# Minibinder variants against ribonuclease VapC

The target is ribonuclease VapC from Actinomycetes.

Target sequence: MIYLDTAALVKLIRHEAESAALVDWLDERQGTVLVTSTLAEVEVSRALLRSDPGLLTDVPAVMARVAKYEIDDVVRRTAAAYPSPDLRSLDAIHLATAHAVFGRQLTSFVTYDKRLLAVAEALGLPTDSPGAAGPATP

Starting binder sequence: SEEEEYRRLAESAADLFRIARRMSNPQSRDFFLQSIAPELKGPVIDEDEARALRARIDEFRDGSGEIDVDAYERFLMDYLARR

Computed backbone of the complex, before any changes:
């Protein structure tokens, strides 16, 4: 299964530099279920309300294709326990959901945040950022 | 052995059903449940068999279209135990 964080989900709704590569990367993996946290339901809508409120009508269709996991006791306790003081609470929830719940069954943790990638890799998670070989923009 | 592989698959399926029950809504649970049979593919269950098992999920839908998770789990676990 593939975990998509909020930034990845926003790229499926709002066109960004990495969006075409992300769509192609996911199309090559159509047999793999897409998963995220229920946190993303809040974060995606909040991000689009701020940047592109006209895209809010597209949110339900994209989110309906992604299985959303509860912020349960395991997720909360794991997120609270990460030792890095620089790991923000919302990122810790995404990381705990991907790592503690899905764990060895996860084929990729997809994020574009370089700090979160580094923490995920240190935990042994498989990671991808399709199209992000540095955004090719000058 | 094949027996060890089926046991490993049964343990994996049990974990996936536990995760499915923690999905936030029926649609998320439906998507996730549909992925369980494909995850059984490997040395003892081929693509055609996994596809057939996935297709059987519709037998466990109620009148609203919602999957009876307990019934589907019993079906898959029994299937793996008999192999």

The structures and binding effects described here may be plausible, but all are computed rather than measured.

## 1. D15->R

What does reversing a charge in the binder's first helix, with D15->R, do to the starting design?

Predicted binding is weaker. D15 forms a salt bridge with the target's R104, whereas the arginine variant cannot be placed reliably on the target. Replacing an attractive pair with like charges is a likely cause. The starting design remains the current lead.

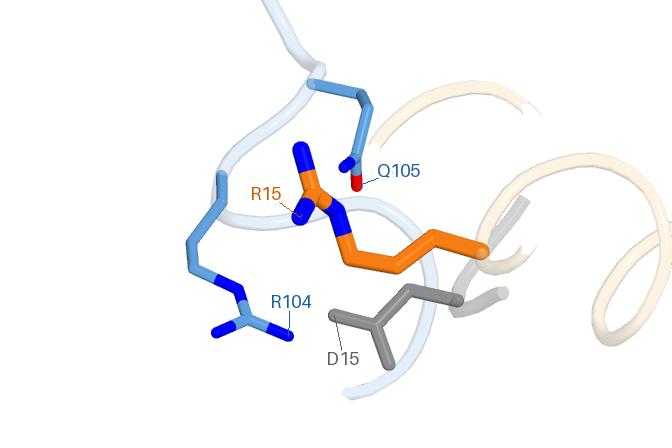
D15->R beside target R104 and Q105, with the old side chain in gray, the new one in orange and the target's residues in blue. Each close-up shows one of several predicted models, with close polar atoms joined by dashes; the discussion ignores those that don't recur across predictions.

## 2. S35->I

How does a branched hydrophobic side chain in the second helix, S35->I, fare?

This candidate is predicted to bind worse. S35 rests against the target's V33, which might seem a natural partner for isoleucine, yet no dependable bound structure emerges. The extra bulk may be hard to accommodate, so a hydrophobic neighbor need not call for a larger hydrophobe.

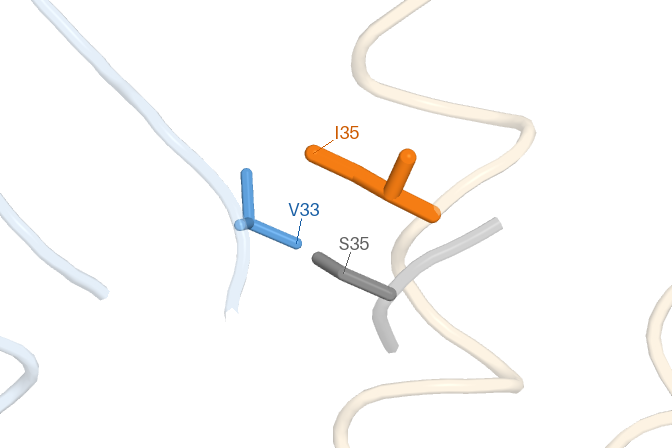
S35->I next to the target's V33.

## 3. S35->D

What if the same position takes a negative charge, through S35->D?

Predicted affinity decreases. The model gives no trustworthy arrangement to compare with serine's contact on target V33. Aspartate is both larger than serine and costly to strip of water, and either property could count against it beside a valine. S35 stays.

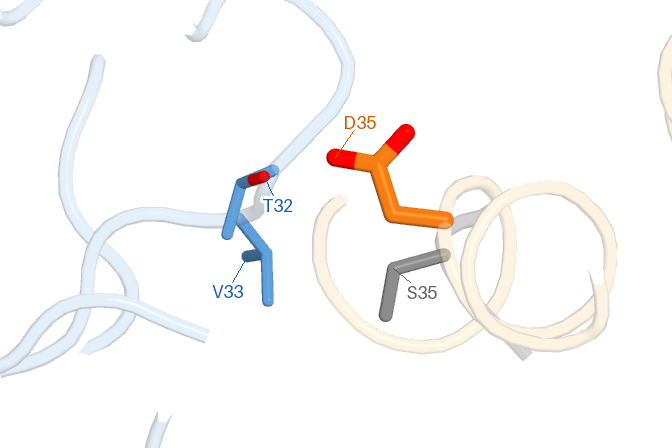
S35->D with target T32 and V33.

## 4. F31->L

Does it matter if an aromatic ring in the second helix becomes an aliphatic chain, as in F31->L?

It does: predicted binding is stronger. F31 lies against the target's R65, while L31 also contacts V66 and A67. Nearby, the binder's Q27 gains hydrogen bonds to target K68 and to the backbone of A64. The smaller side chain probably lets the helix settle more snugly along this stretch. This candidate becomes the current lead.

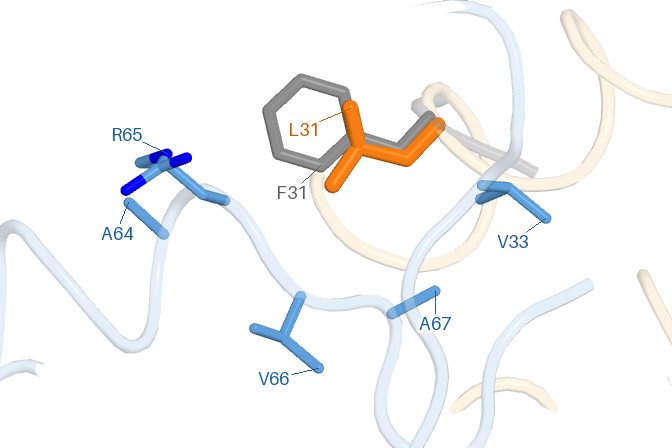
F31->L among target V33, A64, R65, V66 and A67.

## 5. S12->I

With L31 in place, what follows from S12->I in the first helix?

Predicted affinity increases, and the mutation is carried forward. Serine and isoleucine both only graze the target's Q105, so the contacts do not explain the gain. Isoleucine is generally more comfortable in a helix than serine, which makes an effect on the binder's own structure one possibility.

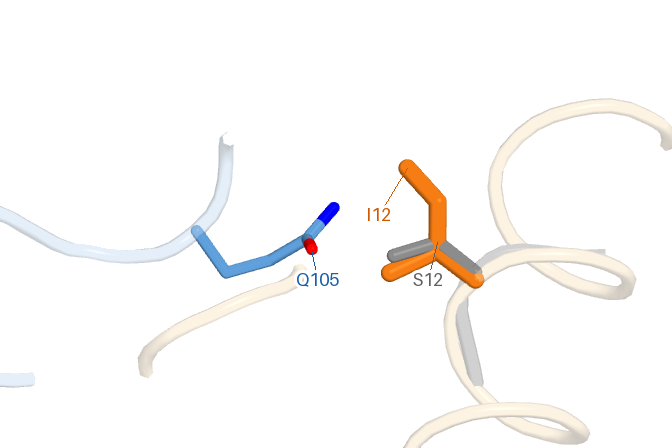
S12->I near the target's Q105.

## 6. L31->P

How does the second helix respond to L31->P?

The candidate is predicted to bind far worse. L31 sits along target R65, V66 and A67, but with proline the binder finds no convincing placement. Proline lacks the backbone NH needed for helical hydrogen bonding, so it probably distorts the helix as well as removing the leucine surface.

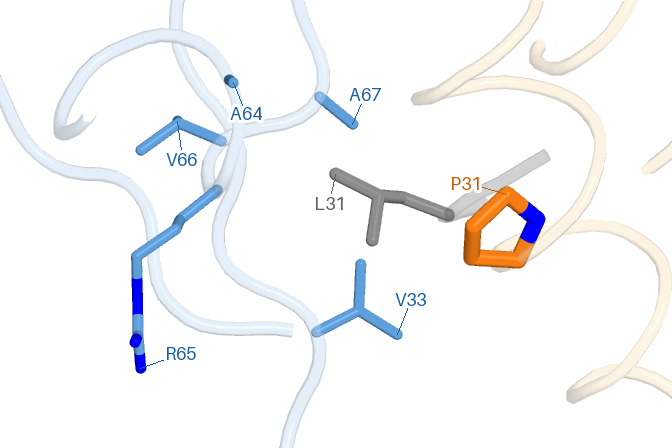
L31->P with target V33 and the stretch from A64 to A67.

## 7. S35->L

Leucine branches farther from the backbone than isoleucine does. What is the effect of S35->L?

Predicted binding is much weaker. L35 still meets the target's V33, and binder I12 and D15 gain contacts with target Q105. However, binder I19 leaves target Y69, and the backbone hydrogen bonds from binder R22 to target E70 and from binder S24 to target K68 disappear. A larger residue at 35 seems to shift the binder off the target's strand, consistent with serine outperforming all three larger replacements.

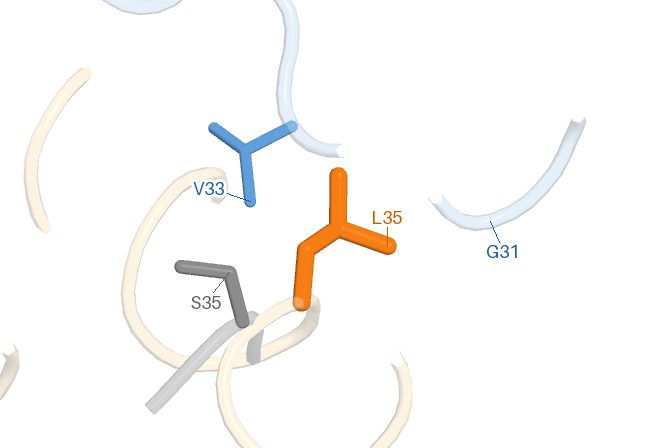
S35->L beside target G31 and V33.

## 8. D15->R

The current lead carries S12->I/F31->L. What does D15->R do in this setting?

Here it is predicted to bind better. In the current lead, D15 has no stable target contact, so there is no salt bridge to sacrifice. R15 donates hydrogen bonds to the backbone of target V101 and F102, and binder E39 gains a contact with target M1. Arginine's reach plausibly suits the carbonyls exposed at the end of this target helix. The contrast with candidate 1 shows how a mutation's effect can depend on the rest of the design. R15 joins the current lead.

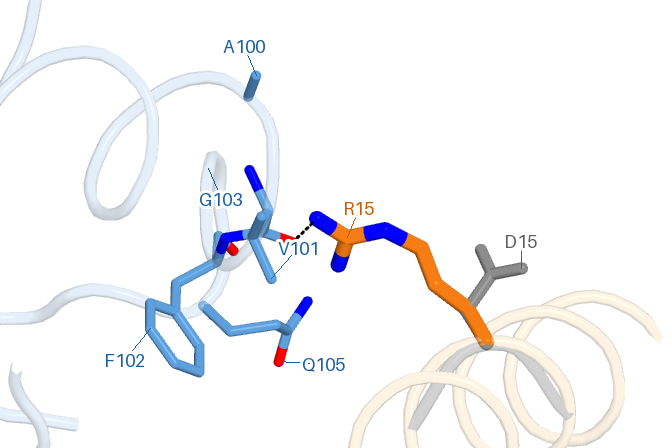
D15->R with target A100, V101, F102, G103 and Q105.

## 9. I19->A

What happens when I19->A trims a first-helix side chain to a methyl group?

Predicted affinity is essentially unchanged. I19 nestles against target Y69, V101 and F102, while alanine only brushes Y69 and V101. Meanwhile, binder L16 gains contact with target M1, and binder S28 gains a hydrogen bond to target K68. These may offset the lost packing. The current lead keeps I19.

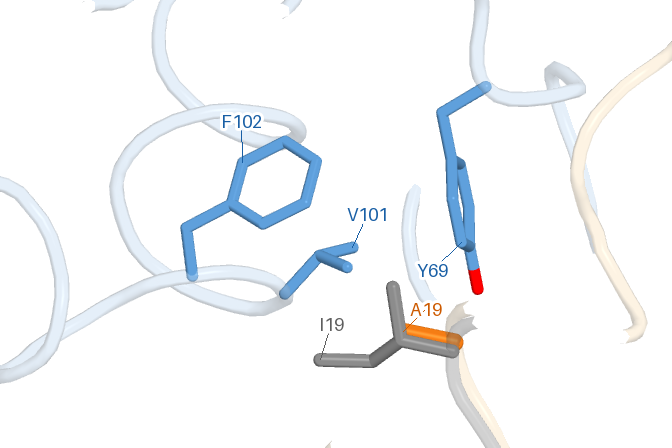
I19->A facing target Y69, V101 and F102.

## 10. S28->W

What comes of placing the largest side chain in the second helix, with S28->W?

Predicted affinity decreases sharply. S28 lies against target A67 and hydrogen-bonds to the backbone of K68, whereas the tryptophan variant yields no credible complex. A serine close enough to reach the target's main chain probably leaves too little room for an indole ring.

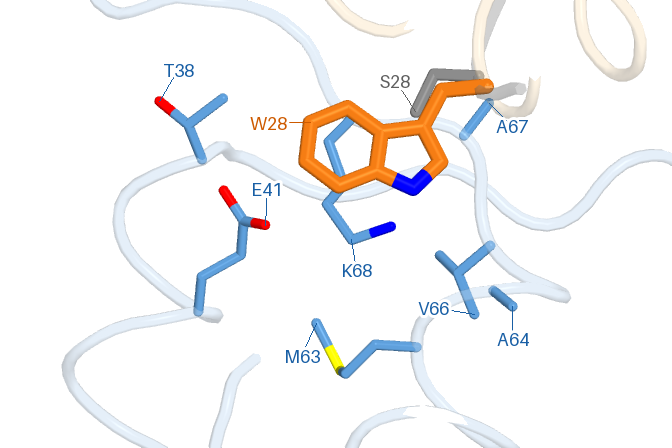
S28->W amid target residues including T38, E41, A67 and K68.

## 11. S24->A

In the loop between the first two helices, how does removing a hydroxyl by S24->A affect the design?

The candidate is predicted to bind about as well as the current lead. The serine side chain's hydrogen bond to the backbone of target K68 is lost, but A24 keeps the main-chain bond to that residue and contacts both K68 and E70. This suggests that the backbone does the important work here. The mutation is not adopted.

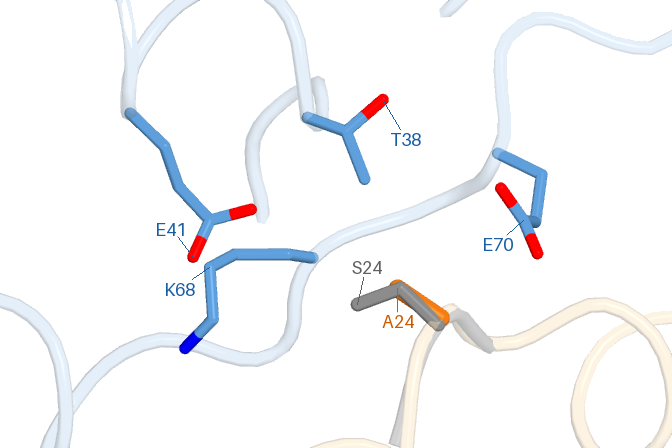
S24->A with target T38, E41, K68 and E70.

## 12. E39->H

Farther along the second helix, what does E39->H change?

Predicted binding stays about level. E39 leans on the target's M1, while histidine makes only glancing contact with M1 and Q105. Neither the negative charge nor the firmer contact appears essential at this position. The current lead retains E39.

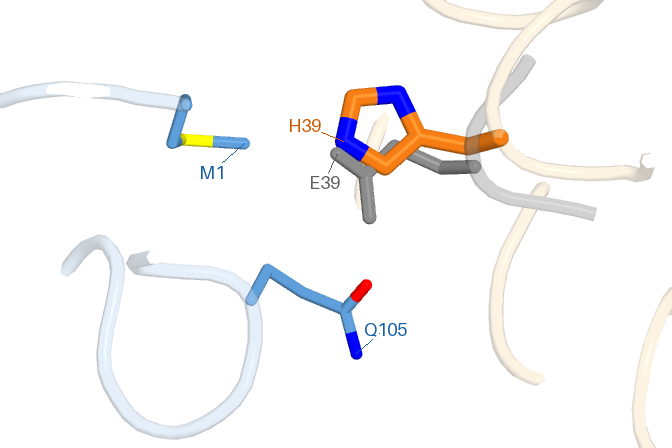
E39->H near target M1 and Q105.

## 13. I19->L

I19->L exchanges a side chain for its isomer. How does this candidate compare?

It is predicted to bind much worse. Leucine only skims target Y69, V101 and F102, where isoleucine sits firmly. Binder R22 gains a hydrogen bond to target Y69 but loses its backbone pairing with E70. Since alanine is tolerated, reduced packing alone is an unlikely explanation. Leucine's different branching may instead nudge the end of the helix out of position.

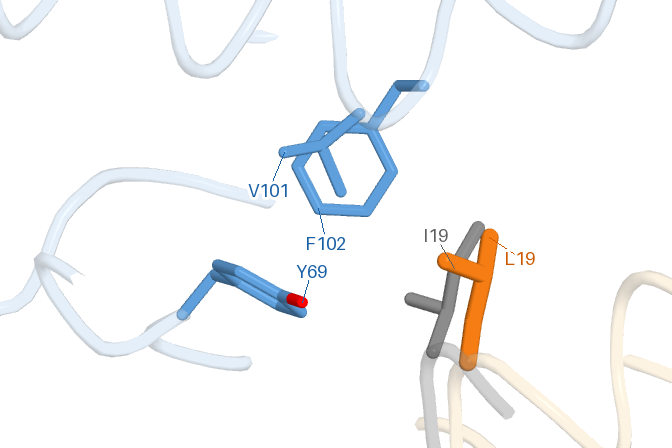
I19->L against target Y69, V101 and F102.

## 14. L31->F

Now that the binder has I12 and R15, what does restoring the ring with L31->F do?

Predicted binding is weaker. F31 contacts target A64 and R65, giving up leucine's hold on V66 and A67. Binder Q27 loses its hydrogen bond to target K68, although binder L16 picks up target Q105. This largely mirrors candidate 4 and supports the idea that leucine fits this surface more closely. L31 stays.

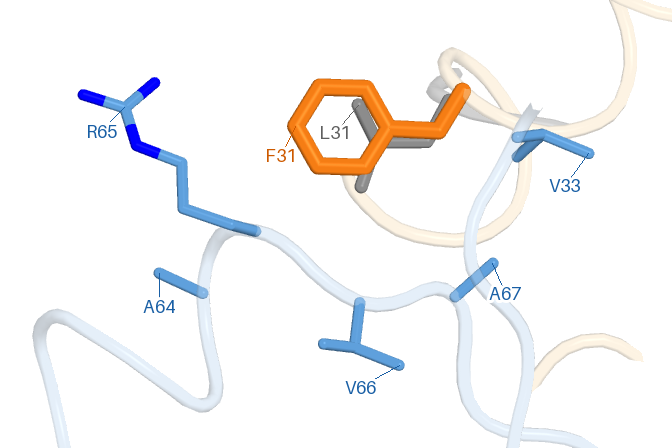
L31->F alongside target V33, A64, R65, V66 and A67.

## 15. N25->D

What is the result of turning a loop amide into a carboxylate, with N25->D?

Predicted affinity increases. Both residues make only marginal contact with the target's K68, but that lysine changes hydrogen-bond partners on the binder, from Q27 to S28. A nearby negative charge may attract the lysine and help orient it, even without a direct salt bridge. This candidate becomes the current lead.

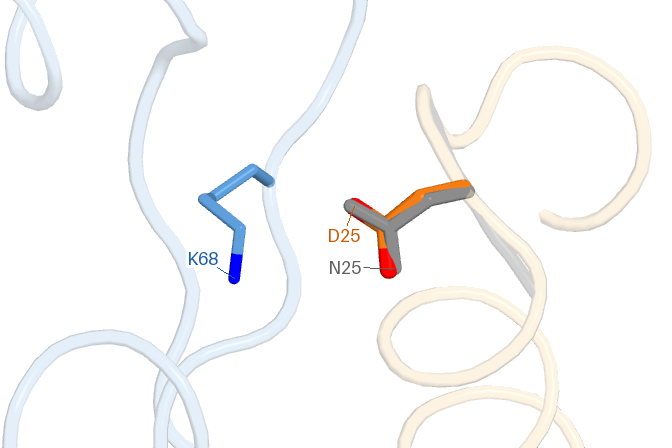
N25->D beside the target's K68.

## 16. S28->T

S28->T keeps the hydroxyl and adds a methyl group. How does it fare?

Predicted binding is far weaker. Threonine touches target A67 and K68 but lacks serine's hydrogen bonds to the K68 backbone and side chain. Binder R22 also loses its backbone bond to target E70, and binder M23 loses contact with target A67 and K68. A new contact between binder L16 and target M1 does not compensate. Together with the tryptophan result, this suggests a site too tight for even an added methyl.

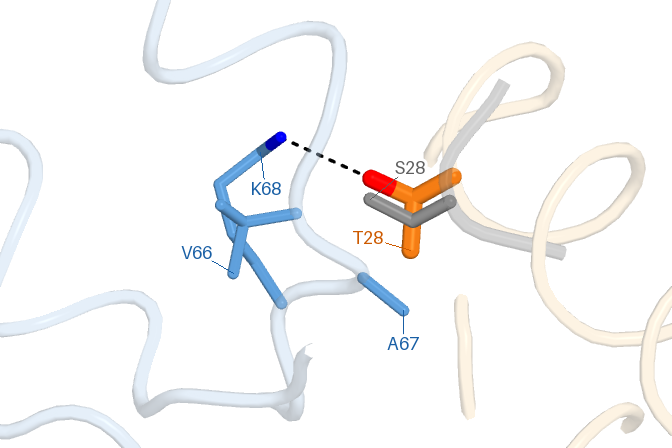
S28->T with target V66, A67 and K68.

## 17. M23->E

What does an acidic residue do elsewhere in the loop, at M23->E?

Predicted affinity decreases greatly. M23 lies against target A67, K68, Y69 and F102, while the glutamate variant has no reliably modelled binding mode. This largely nonpolar site probably offers a carboxylate little in return for the water it must shed.

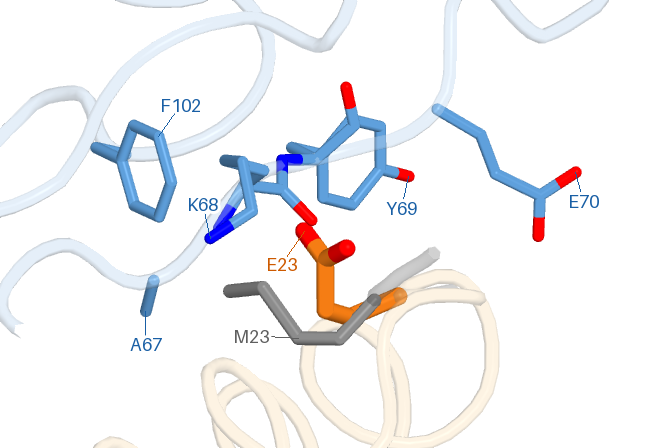
M23->E, overlaid on the current lead's pose, with target A67, K68, Y69, E70 and F102.

## 18. M23->V

And if that position stays hydrophobic, with M23->V?

This candidate is also predicted to bind far worse. Valine makes only light contact with target K68, Y69 and E70, and no longer reaches A67 or F102. Binder R22 loses its backbone bond to target E70, and binder F32 comes away from target V35. Hydrophobicity alone seems insufficient: methionine's length and flexibility probably matter too.

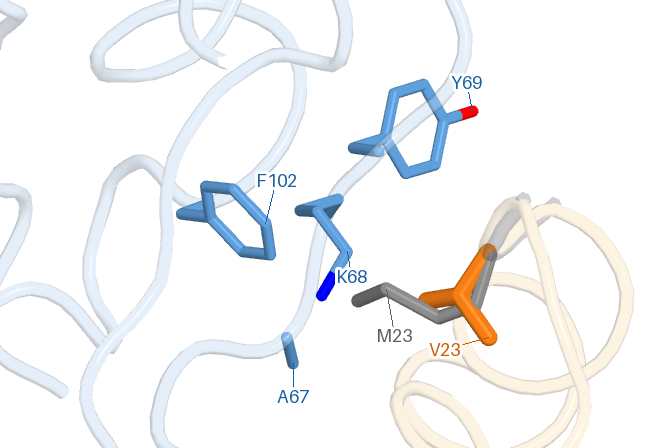
M23->V among target A67, K68, Y69 and F102.

## 19. I19->A

With D25 in the current lead, how does I19->A turn out?

Predicted binding is again about the same. Alanine gives up isoleucine's packing against target Y69, V101 and F102, keeping only faint contact with the first two. Binder L16 meets target M1, and binder D25 forms a salt bridge with target K68, which may make up the difference. I19 is retained.

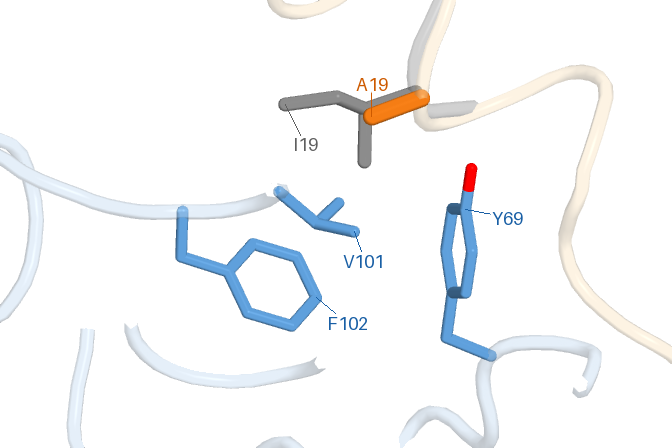
I19->A beside target Y69, V101 and F102.

## The best design and what the target wants

Candidate 15 is the best overall. It carries S12->I/D15->R/N25->D/F31->L and is predicted to bind far better than the starting design, with a confidently modelled interface.

Final binder sequence: SEEEEYRRLAEIAARLFRIARRMSDPQSRDLFLQSIAPELKGPVIDEDEARALRARIDEFRDGSGEIDVDAYERFLMDYLARR

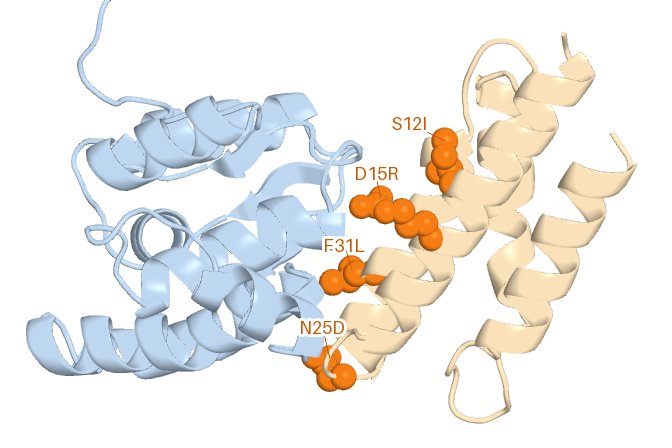
The whole final complex, with the target in pale blue, the binder in pale orange and the side chains that differ from the start as orange spheres.

The predictions favor a binder that lies closely along the target's A67 to E70 segment. Binder R22 and S24 pair their backbones with target E70 and K68, and R22 adds a salt bridge to target D72. Around them, the preferred side chains are a long, flexible, nonpolar methionine at 23, a small hydrogen-bonding serine at 28 and leucine at 31. Binder F32, never varied here, covers target M1, V35 and F102, while a small serine at 35 suits the approach to target V33.

The predictions also favor isoleucine at binder position 12, aspartate at 25 near target K68, and arginine at 15 once I12 and L31 are present. Alanine at 19 or 24 and histidine at 39 are tolerated without benefit. They weigh against added bulk at 28 or 35, glutamate or valine at 23, proline or phenylalanine at 31, and leucine at 19.